Scientist: What surface does this minibinder cover?

Colleague: A mostly helical face of 4-carboxymuconolactone decarboxylase from Bacillota, where hydrophobic side chains mix with charged ones. Structures and binding changes alike come from computation, not laboratory measurement.

Scientist: The target sequence is: MTNERYERGWEKLLEVDGDGGQRVMDSLSDIAPDLGKYIIEFTFGDIYSRDGLDLRQRELIAIASLTTQGGCEAQLNVHINAGLNVGLTAGEIVEALIQCAPYTGFPRVLNAVFEAKRIFKERHLI

The 90-residue starting binder is: SDIYERLAIKAIKKFFASLSEEDKEKIISVVSEFIEKGKLKSRLDRIMVLFHLRAFVKTLLNNGKEVTKEKLEEVVRLFLKNKDKYSFAV

The two are predicted to dock like this:
């Protein structure tokens, strides 16, 4: 039972976050290994594995949520990269950020756009 | 973890099966160069860099960009720079 959610969670985490998930799990191993397990099993094994939305749609929601919340730049970096990993284009990500502006305002959107720009340059998309 | 390595290897194999021969050769050439320079010593590092390159190449192709050795070399250099750094974001 735990192994199934855990293995399914790792599969989703690898698909979404690539090697970034391993770095987070390694970082937690000496202080809060159970938190790492909860992230793998619940977030990726359960939530990301639900039917109804595909991974592209789920990452658009994650990006919008983190952008609007603010103060989550590290997580936003992860999830913009995850969006690219699961098949969003740079243009689609920019459109999602623009879509946030009527609801969260320009400061949070601009913060997110410049984070996206850094990522797109690193990945040679611009 | 052992489960992470097993899943990463499976994904890497599937990815290589989907690539053009030209792009496969570019990846192999770049990775071999770093191995010969002593920069990718452990089996785990080699697996992890290939998994990172997988995501990078898939993204380039999905965005209509060309895969070049220069871009692949930069990805490997960034991997080496960051491989021992912790991350608190998921």
């Amino acid at each position: 039972m735990t192994n199934e959610r855990y293995e399914r969670g790792w599969e989703k985490l690898l698909e979404v976050d690539g090697d970034g998930g391993q770095r987070v799990m390694d970082s937690l191993s000496d202080i809060a290994p159970d938190l790492g397990k909860y992230i793998i099993e619940f977030t990726f094994g359960d939530i990301y594995s639900r039917d109804g939305l595909d991974l592209r749609q789920r990452e658009l929601i994650a990006i919008a949520s983190l952008t609007t919340q603010g103060g989550c730049e590290a997580q936003l970096n992860v999830h913009i990269n995850a969006g690219l990993n699961v098949g969003l284009t740079a243009g689609e990500i920019v459109e999602a950020l623009i879509q946030c502006a009527p609801y969260t305002g320009f400061p949070r959107v601009l913060n997110a756009v410049f984070e996206a720009k850094r990522i797109f340059k690193e990945r040679h998309l611009i | 973890s052992d489960i992470y390595e097993r899943l990463a290897i499976k994904a890497i194999k599937k990815f290589f099966a989907s690539l053009s021969e030209e792009d496969k050769e570019k990846i192999i050439s770049v990775v071999s160069e770093f191995i010969e320079k002593g920069k990718l010593k452990s089996r785990l590092d080699r697996i992890m860099v290939l998994f990172h390159l997988r995501a990078f190449v898939k993204t380039l192709l999905n965005n209509g960009k060309e895969v070049t050795k220069e871009k692949l070399e930069e990805v490997v250099r960034l991997f080496l720079k960051n491989k021992d750094k912790y991350s608190f974001a998921v």

What does S87->M do in the binder's tail loop?

Colleague: It is predicted to be tolerated, but the start remains the running best. Serine packs against target R23 and V24 and makes a backbone hydrogen bond with S27. Methionine meets target A74 and V78 instead, apparently an even trade.

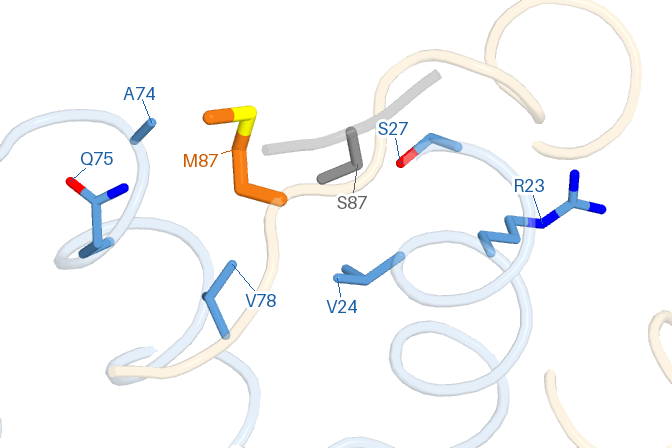
S87->M near target R23, V24, S27, A74 and V78, with the old side chain gray, the new orange and target residues blue. These views use one predicted model apiece and draw its polar contacts as dashes; the text goes by what most predictions agree on, which may be fewer bonds.

Scientist: And Y4->F, in helix 1?

Colleague: The calculation disfavors it. Tyrosine lies against target W10, L14 and Q22. Only a hydroxyl is removed, but this design cannot be placed reliably, so contacts offer no explanation.

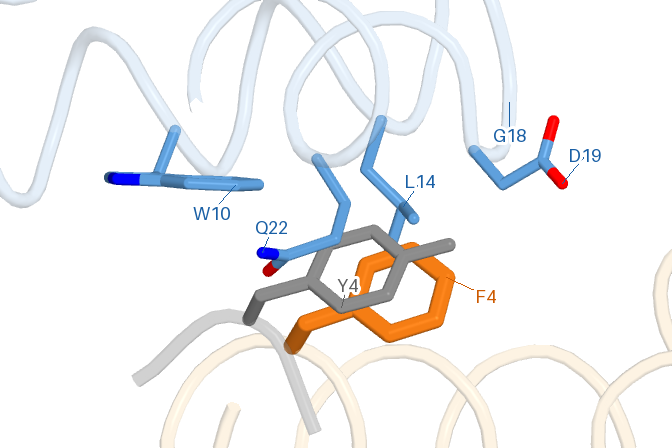
Y4->F near target W10, L14 and Q22.

Scientist: What about Y4->N with F79->R, in helix 4?

Colleague: The pair scores about level with the start and is not kept. N4 retains target W10 and hydrogen-bonds to Q22, but leaves L14. R79 turns a faint contact with target D19 into a salt bridge, while approaching the similarly charged R23. Gains and costs may cancel.

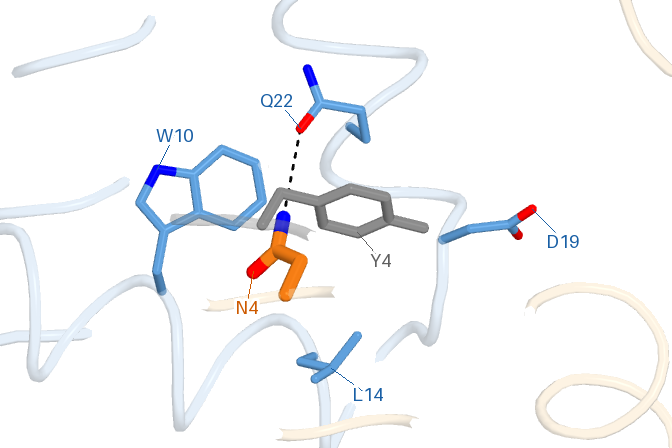
Y4->N near target W10, L14 and Q22.

Scientist: How does Y86->P fare in the tail?

Colleague: It is predicted to be advantageous and becomes the running best. Tyrosine rests on target S27, which proline only grazes. Elsewhere, binder R54 gains a salt bridge to target E15, binder K85 a backbone hydrogen bond to R23, and binder F88 contact with S27, though some other contacts go. Proline restricts the backbone and may settle the tail.

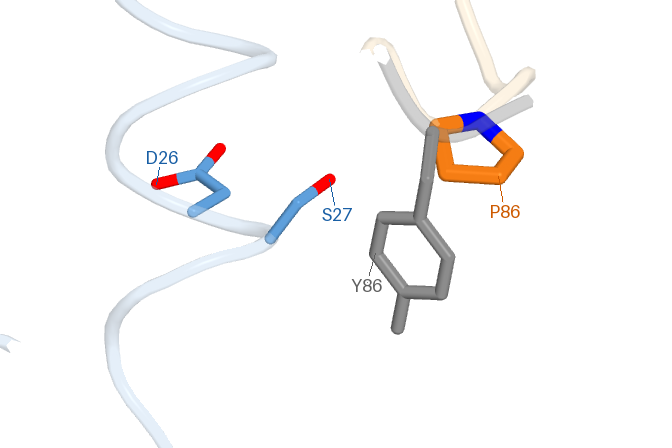
Y86->P near target D26 and S27.

Scientist: And Y4->F with T59->G, in helix 3?

Colleague: They are predicted to be tolerated, leaving the running best unchanged. F4 keeps target L14 and D19 but loses W10 and Q22. Glycine gives up threonine's packing and hydrogen bonds with target L84 and R123, and scarcely reaches L125. Those contacts may be dispensable, though the pair cannot separate the effects.

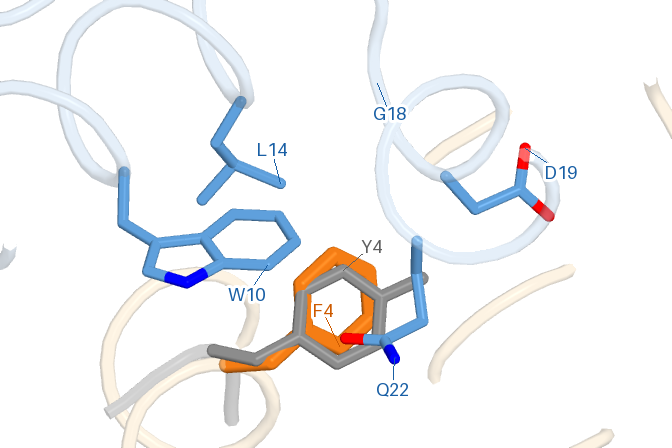
Y4->F near target W10, L14, D19 and Q22.

Scientist: What does N63->Q do in helix 3?

Colleague: It is predicted to be damaging. Asparagine sits against target T89 and L125 and hydrogen-bonds to the A90 backbone. Glutamine keeps only T89, and neighboring binder residues lose packing too. Its extra methylene probably puts the amide out of position.

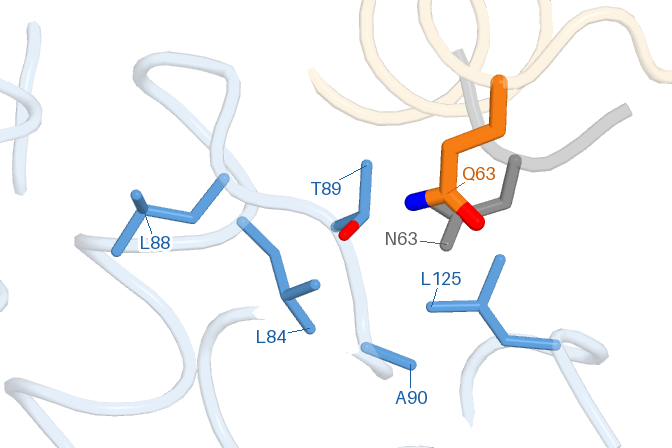
N63->Q near target T89, A90 and L125.

Scientist: And A89->K, in the tail?

Colleague: It scores below the running best. Alanine nestles against target A74 and Q75, while the lysine design has no dependable predicted arrangement. A long, charged side chain may fit poorly there, but that is conjecture.

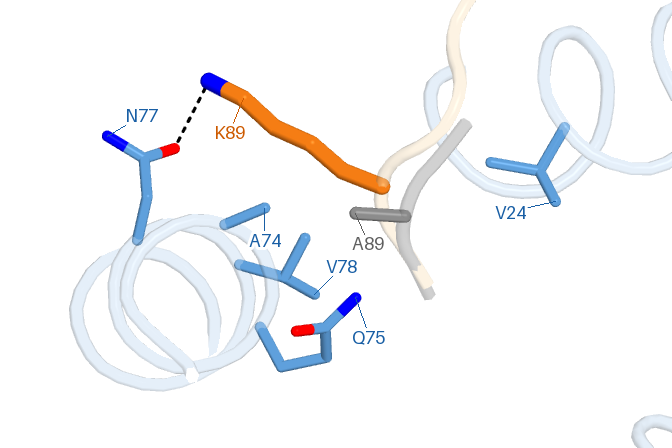
A89->K near target A74, Q75 and V78.

Scientist: What about Y4->F with F51->I, in helix 3?

Colleague: The calculation favors the pair, and both carry forward. F4 keeps tyrosine's target partners W10, L14, D19 and Q22. I51 retains target L14 and G18 and adds D19, while binder I3 regains target Y6 and W10. The smaller isoleucine may let helices 1 and 3 sit better, but neither replacement can take sole credit.

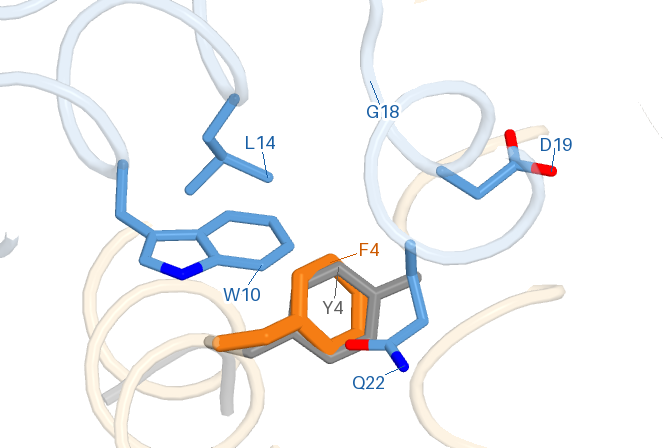
Y4->F near target W10, L14, D19 and Q22.

Scientist: How about A11->F in helix 1 with L60->N in helix 3?

Colleague: That design scores below the running best. F11 reaches target L14 and E15, where alanine hardly touches L14. However, N60 loses leucine's packing against target H124, and binder I51 slips from target L14 and D19. Either added bulk or lost hydrophobic contact could be responsible.

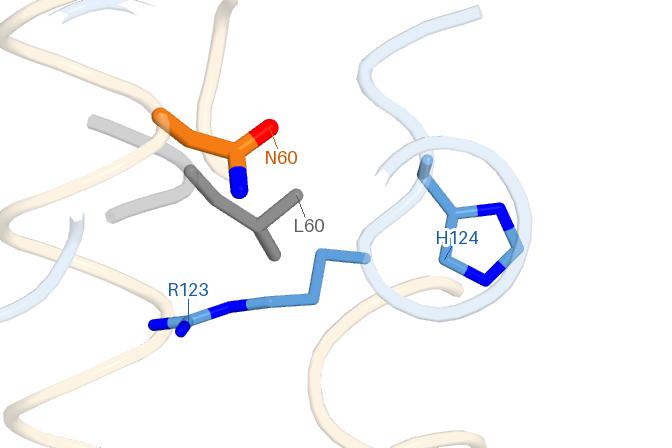
L60->N near target R123 and H124.

Scientist: And A55->S, in helix 3?

Colleague: It is predicted to be tolerated, but is not kept. Both residues make a backbone hydrogen bond with target R123, so the small hydroxyl seems to fit without adding anything.

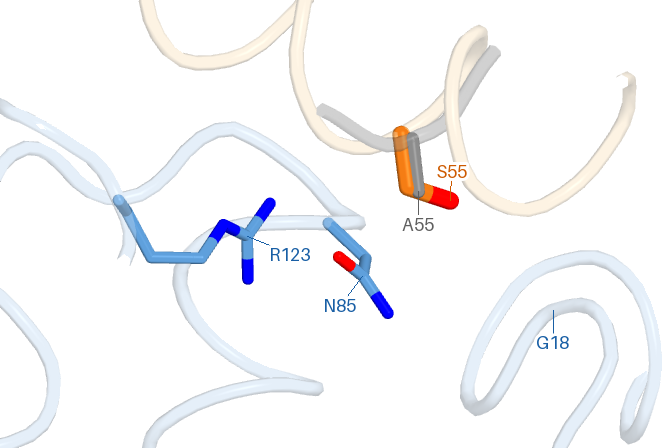
A55->S near target G18, N85 and R123.

Scientist: What does F88->S do in the tail?

Colleague: The calculation is indifferent, so phenylalanine stays. Its ring only brushes target V24 and Q75, while serine makes a backbone hydrogen bond with Q75. There seems to be little packing to lose.

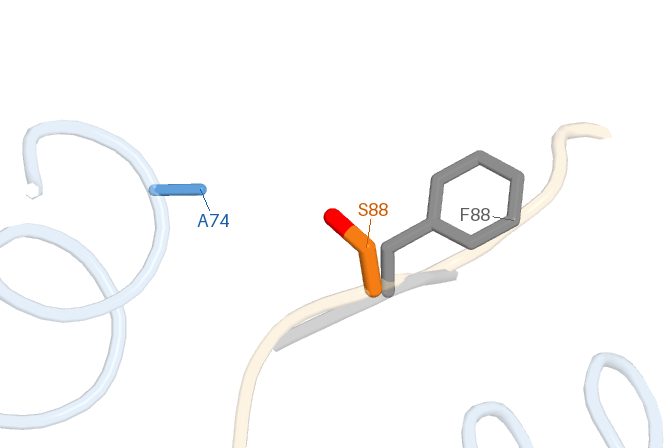
F88->S near target A74.

Scientist: And T59->G alone?

Colleague: It scores above the running best and is kept. Threonine hydrogen-bonds to target R123 and the L84 backbone, packing against both and L125. Glycine merely skims R123 and L125. The contacts don't explain the gain, though burying a polar group can cost more than its hydrogen bonds return.

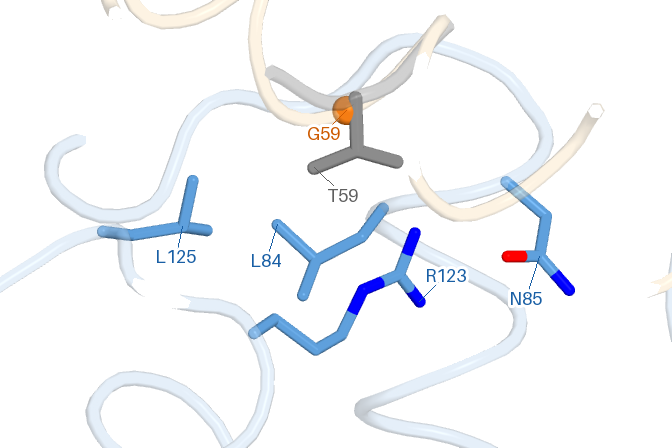
T59->G near target L84, R123 and L125.

Scientist: What about I51->M with K65->V, in the loop after helix 3?

Colleague: The pair is disfavored by the calculation. Binder position 51 still meets target L14, G18 and D19, and position 65 still meets L125. With the partners unchanged, the cause is unclear.

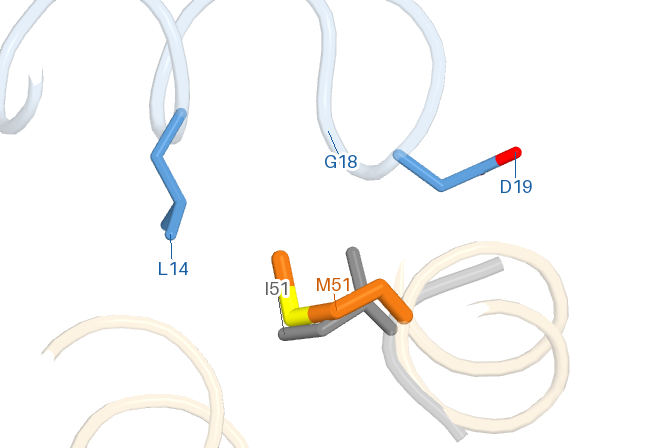
I51->M near target L14, G18 and D19.

Scientist: How does A89->V fare?

Colleague: It is predicted to be tolerated, without displacing the running best. Valine leaves alanine's target partners, A74 and Q75, for a largely hydrophobic patch of L13, D17, V24, F44 and V78. Binder S87 also shifts, trading target R23, V24 and S27 for D17 and G20. The rearrangement may offset the new packing.

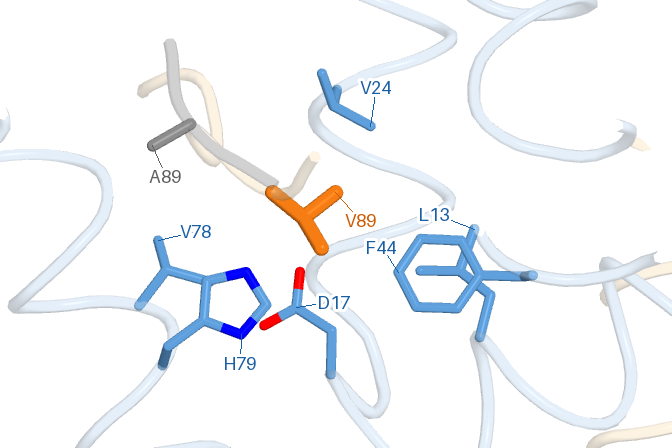
A89->V near target L13, F44 and V78, with the old binder laid onto the new pose.

Scientist: And N62->G, in helix 3?

Colleague: It is predicted to be damaging. Asparagine hydrogen-bonds to the backbone of target G87, whereas glycine only grazes T89. Losing that amide probably loosens the hold on this target loop.

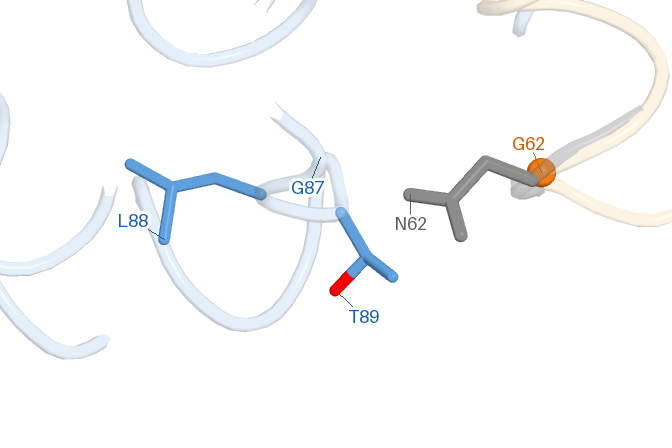
N62->G near target G87, L88 and T89.

Scientist: What does F4->L do?

Colleague: It scores below the running best. Leucine keeps target W10, L14 and Q22 but loses D19. Binder S1 and M48 also lose target Q22, and binder I3 loses W10, despite new polar contacts elsewhere. A ring may support this region better here, although the earlier design containing N4 manages without one.

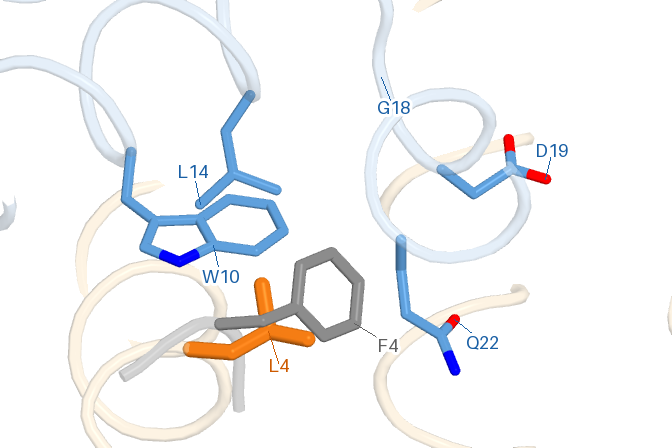
F4->L near target W10, L14, D19 and Q22.

Scientist: And E74->D, in helix 4, with A89->V?

Colleague: The pair is predicted to be advantageous and becomes the running best. Glutamate hardly reaches target H124, but the shorter aspartate packs against it and hydrogen-bonds to it. Binder position 89 moves from target A74 and Q75 to D17, F44 and V78, with a backbone hydrogen bond to H79. Since valine alone is neutral, aspartate probably contributes, independently or together with it.

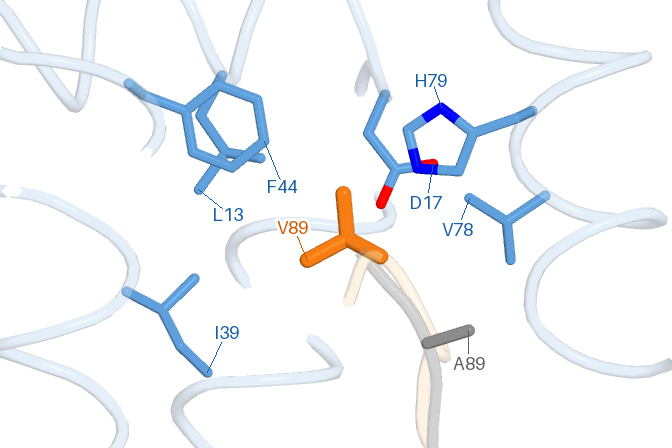
A89->V near target D17, F44, V78 and H79, with the old binder laid onto the new pose.

Scientist: What about A55->Y with K85->D, in the tail?

Colleague: That design scores far below the running best. Y55 keeps the backbone hydrogen bond with target R123, adds packing against E15, G18 and N85, and hydrogen-bonds to the L14 and E15 backbone. D85 loses lysine's backbone hydrogen bond with target R23 and finds no lasting partner. Tyrosine may crowd the interface, or the charge reversal may unsettle the tail; neither is isolated.

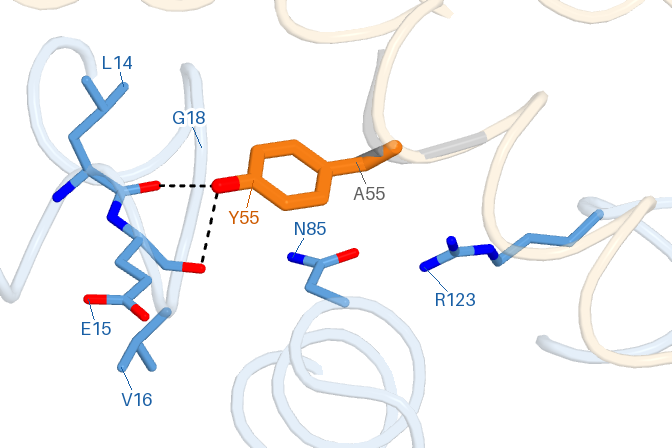
A55->Y near target L14, E15, G18, N85 and R123.

Scientist: Which design is best overall?

Colleague: The one carrying Y4->F, F51->I, T59->G, E74->D, Y86->P and A89->V. It scores far above the start, and its interface is predicted with confidence.

Its sequence is: SDIFERLAIKAIKKFFASLSEEDKEKIISVVSEFIEKGKLKSRLDRIMVLIHLRAFVKGLLNNGKEVTKEKLEDVVRLFLKNKDKPSFVV

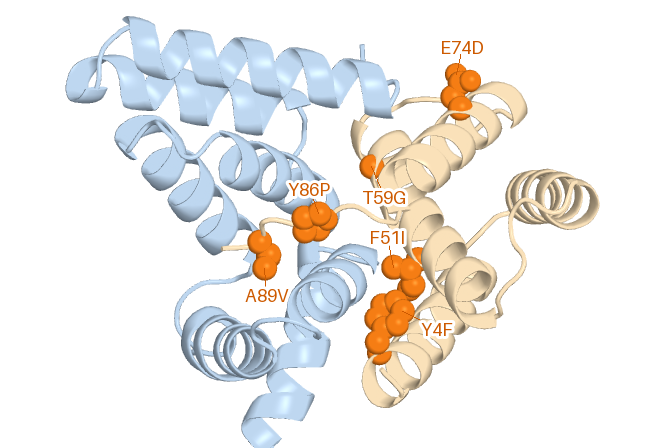
The final complex, with the target pale blue, the binder pale orange and side chains differing from the start as orange spheres.

Scientist: So what does this target want from a binder?

Colleague: The predictions favor hydrophobic cover over target W10 and L14, supplied by binder I3, L7 and the pair F4 and I51. Nearby, binder R6 and R54 complement target E7 and E15. They also favor asparagines at binder positions 62 and 63, bonding to the target backbone, and binder L60 and D74 against target H124. In the binder's tail, they prefer proline at 86 and, alongside D74, valine at 89 facing target F44 and V78. Small residues suit binder positions 55 and 59: alanine or serine at the first, glycine at the second.

They disfavor leucine at binder position 4, glycine at 62, glutamine at 63 and lysine at 89. The pairs A11->F with L60->N, I51->M with K65->V, and especially A55->Y with K85->D are predicted to be damaging too. Here, fit appears to matter more than simply adding contacts.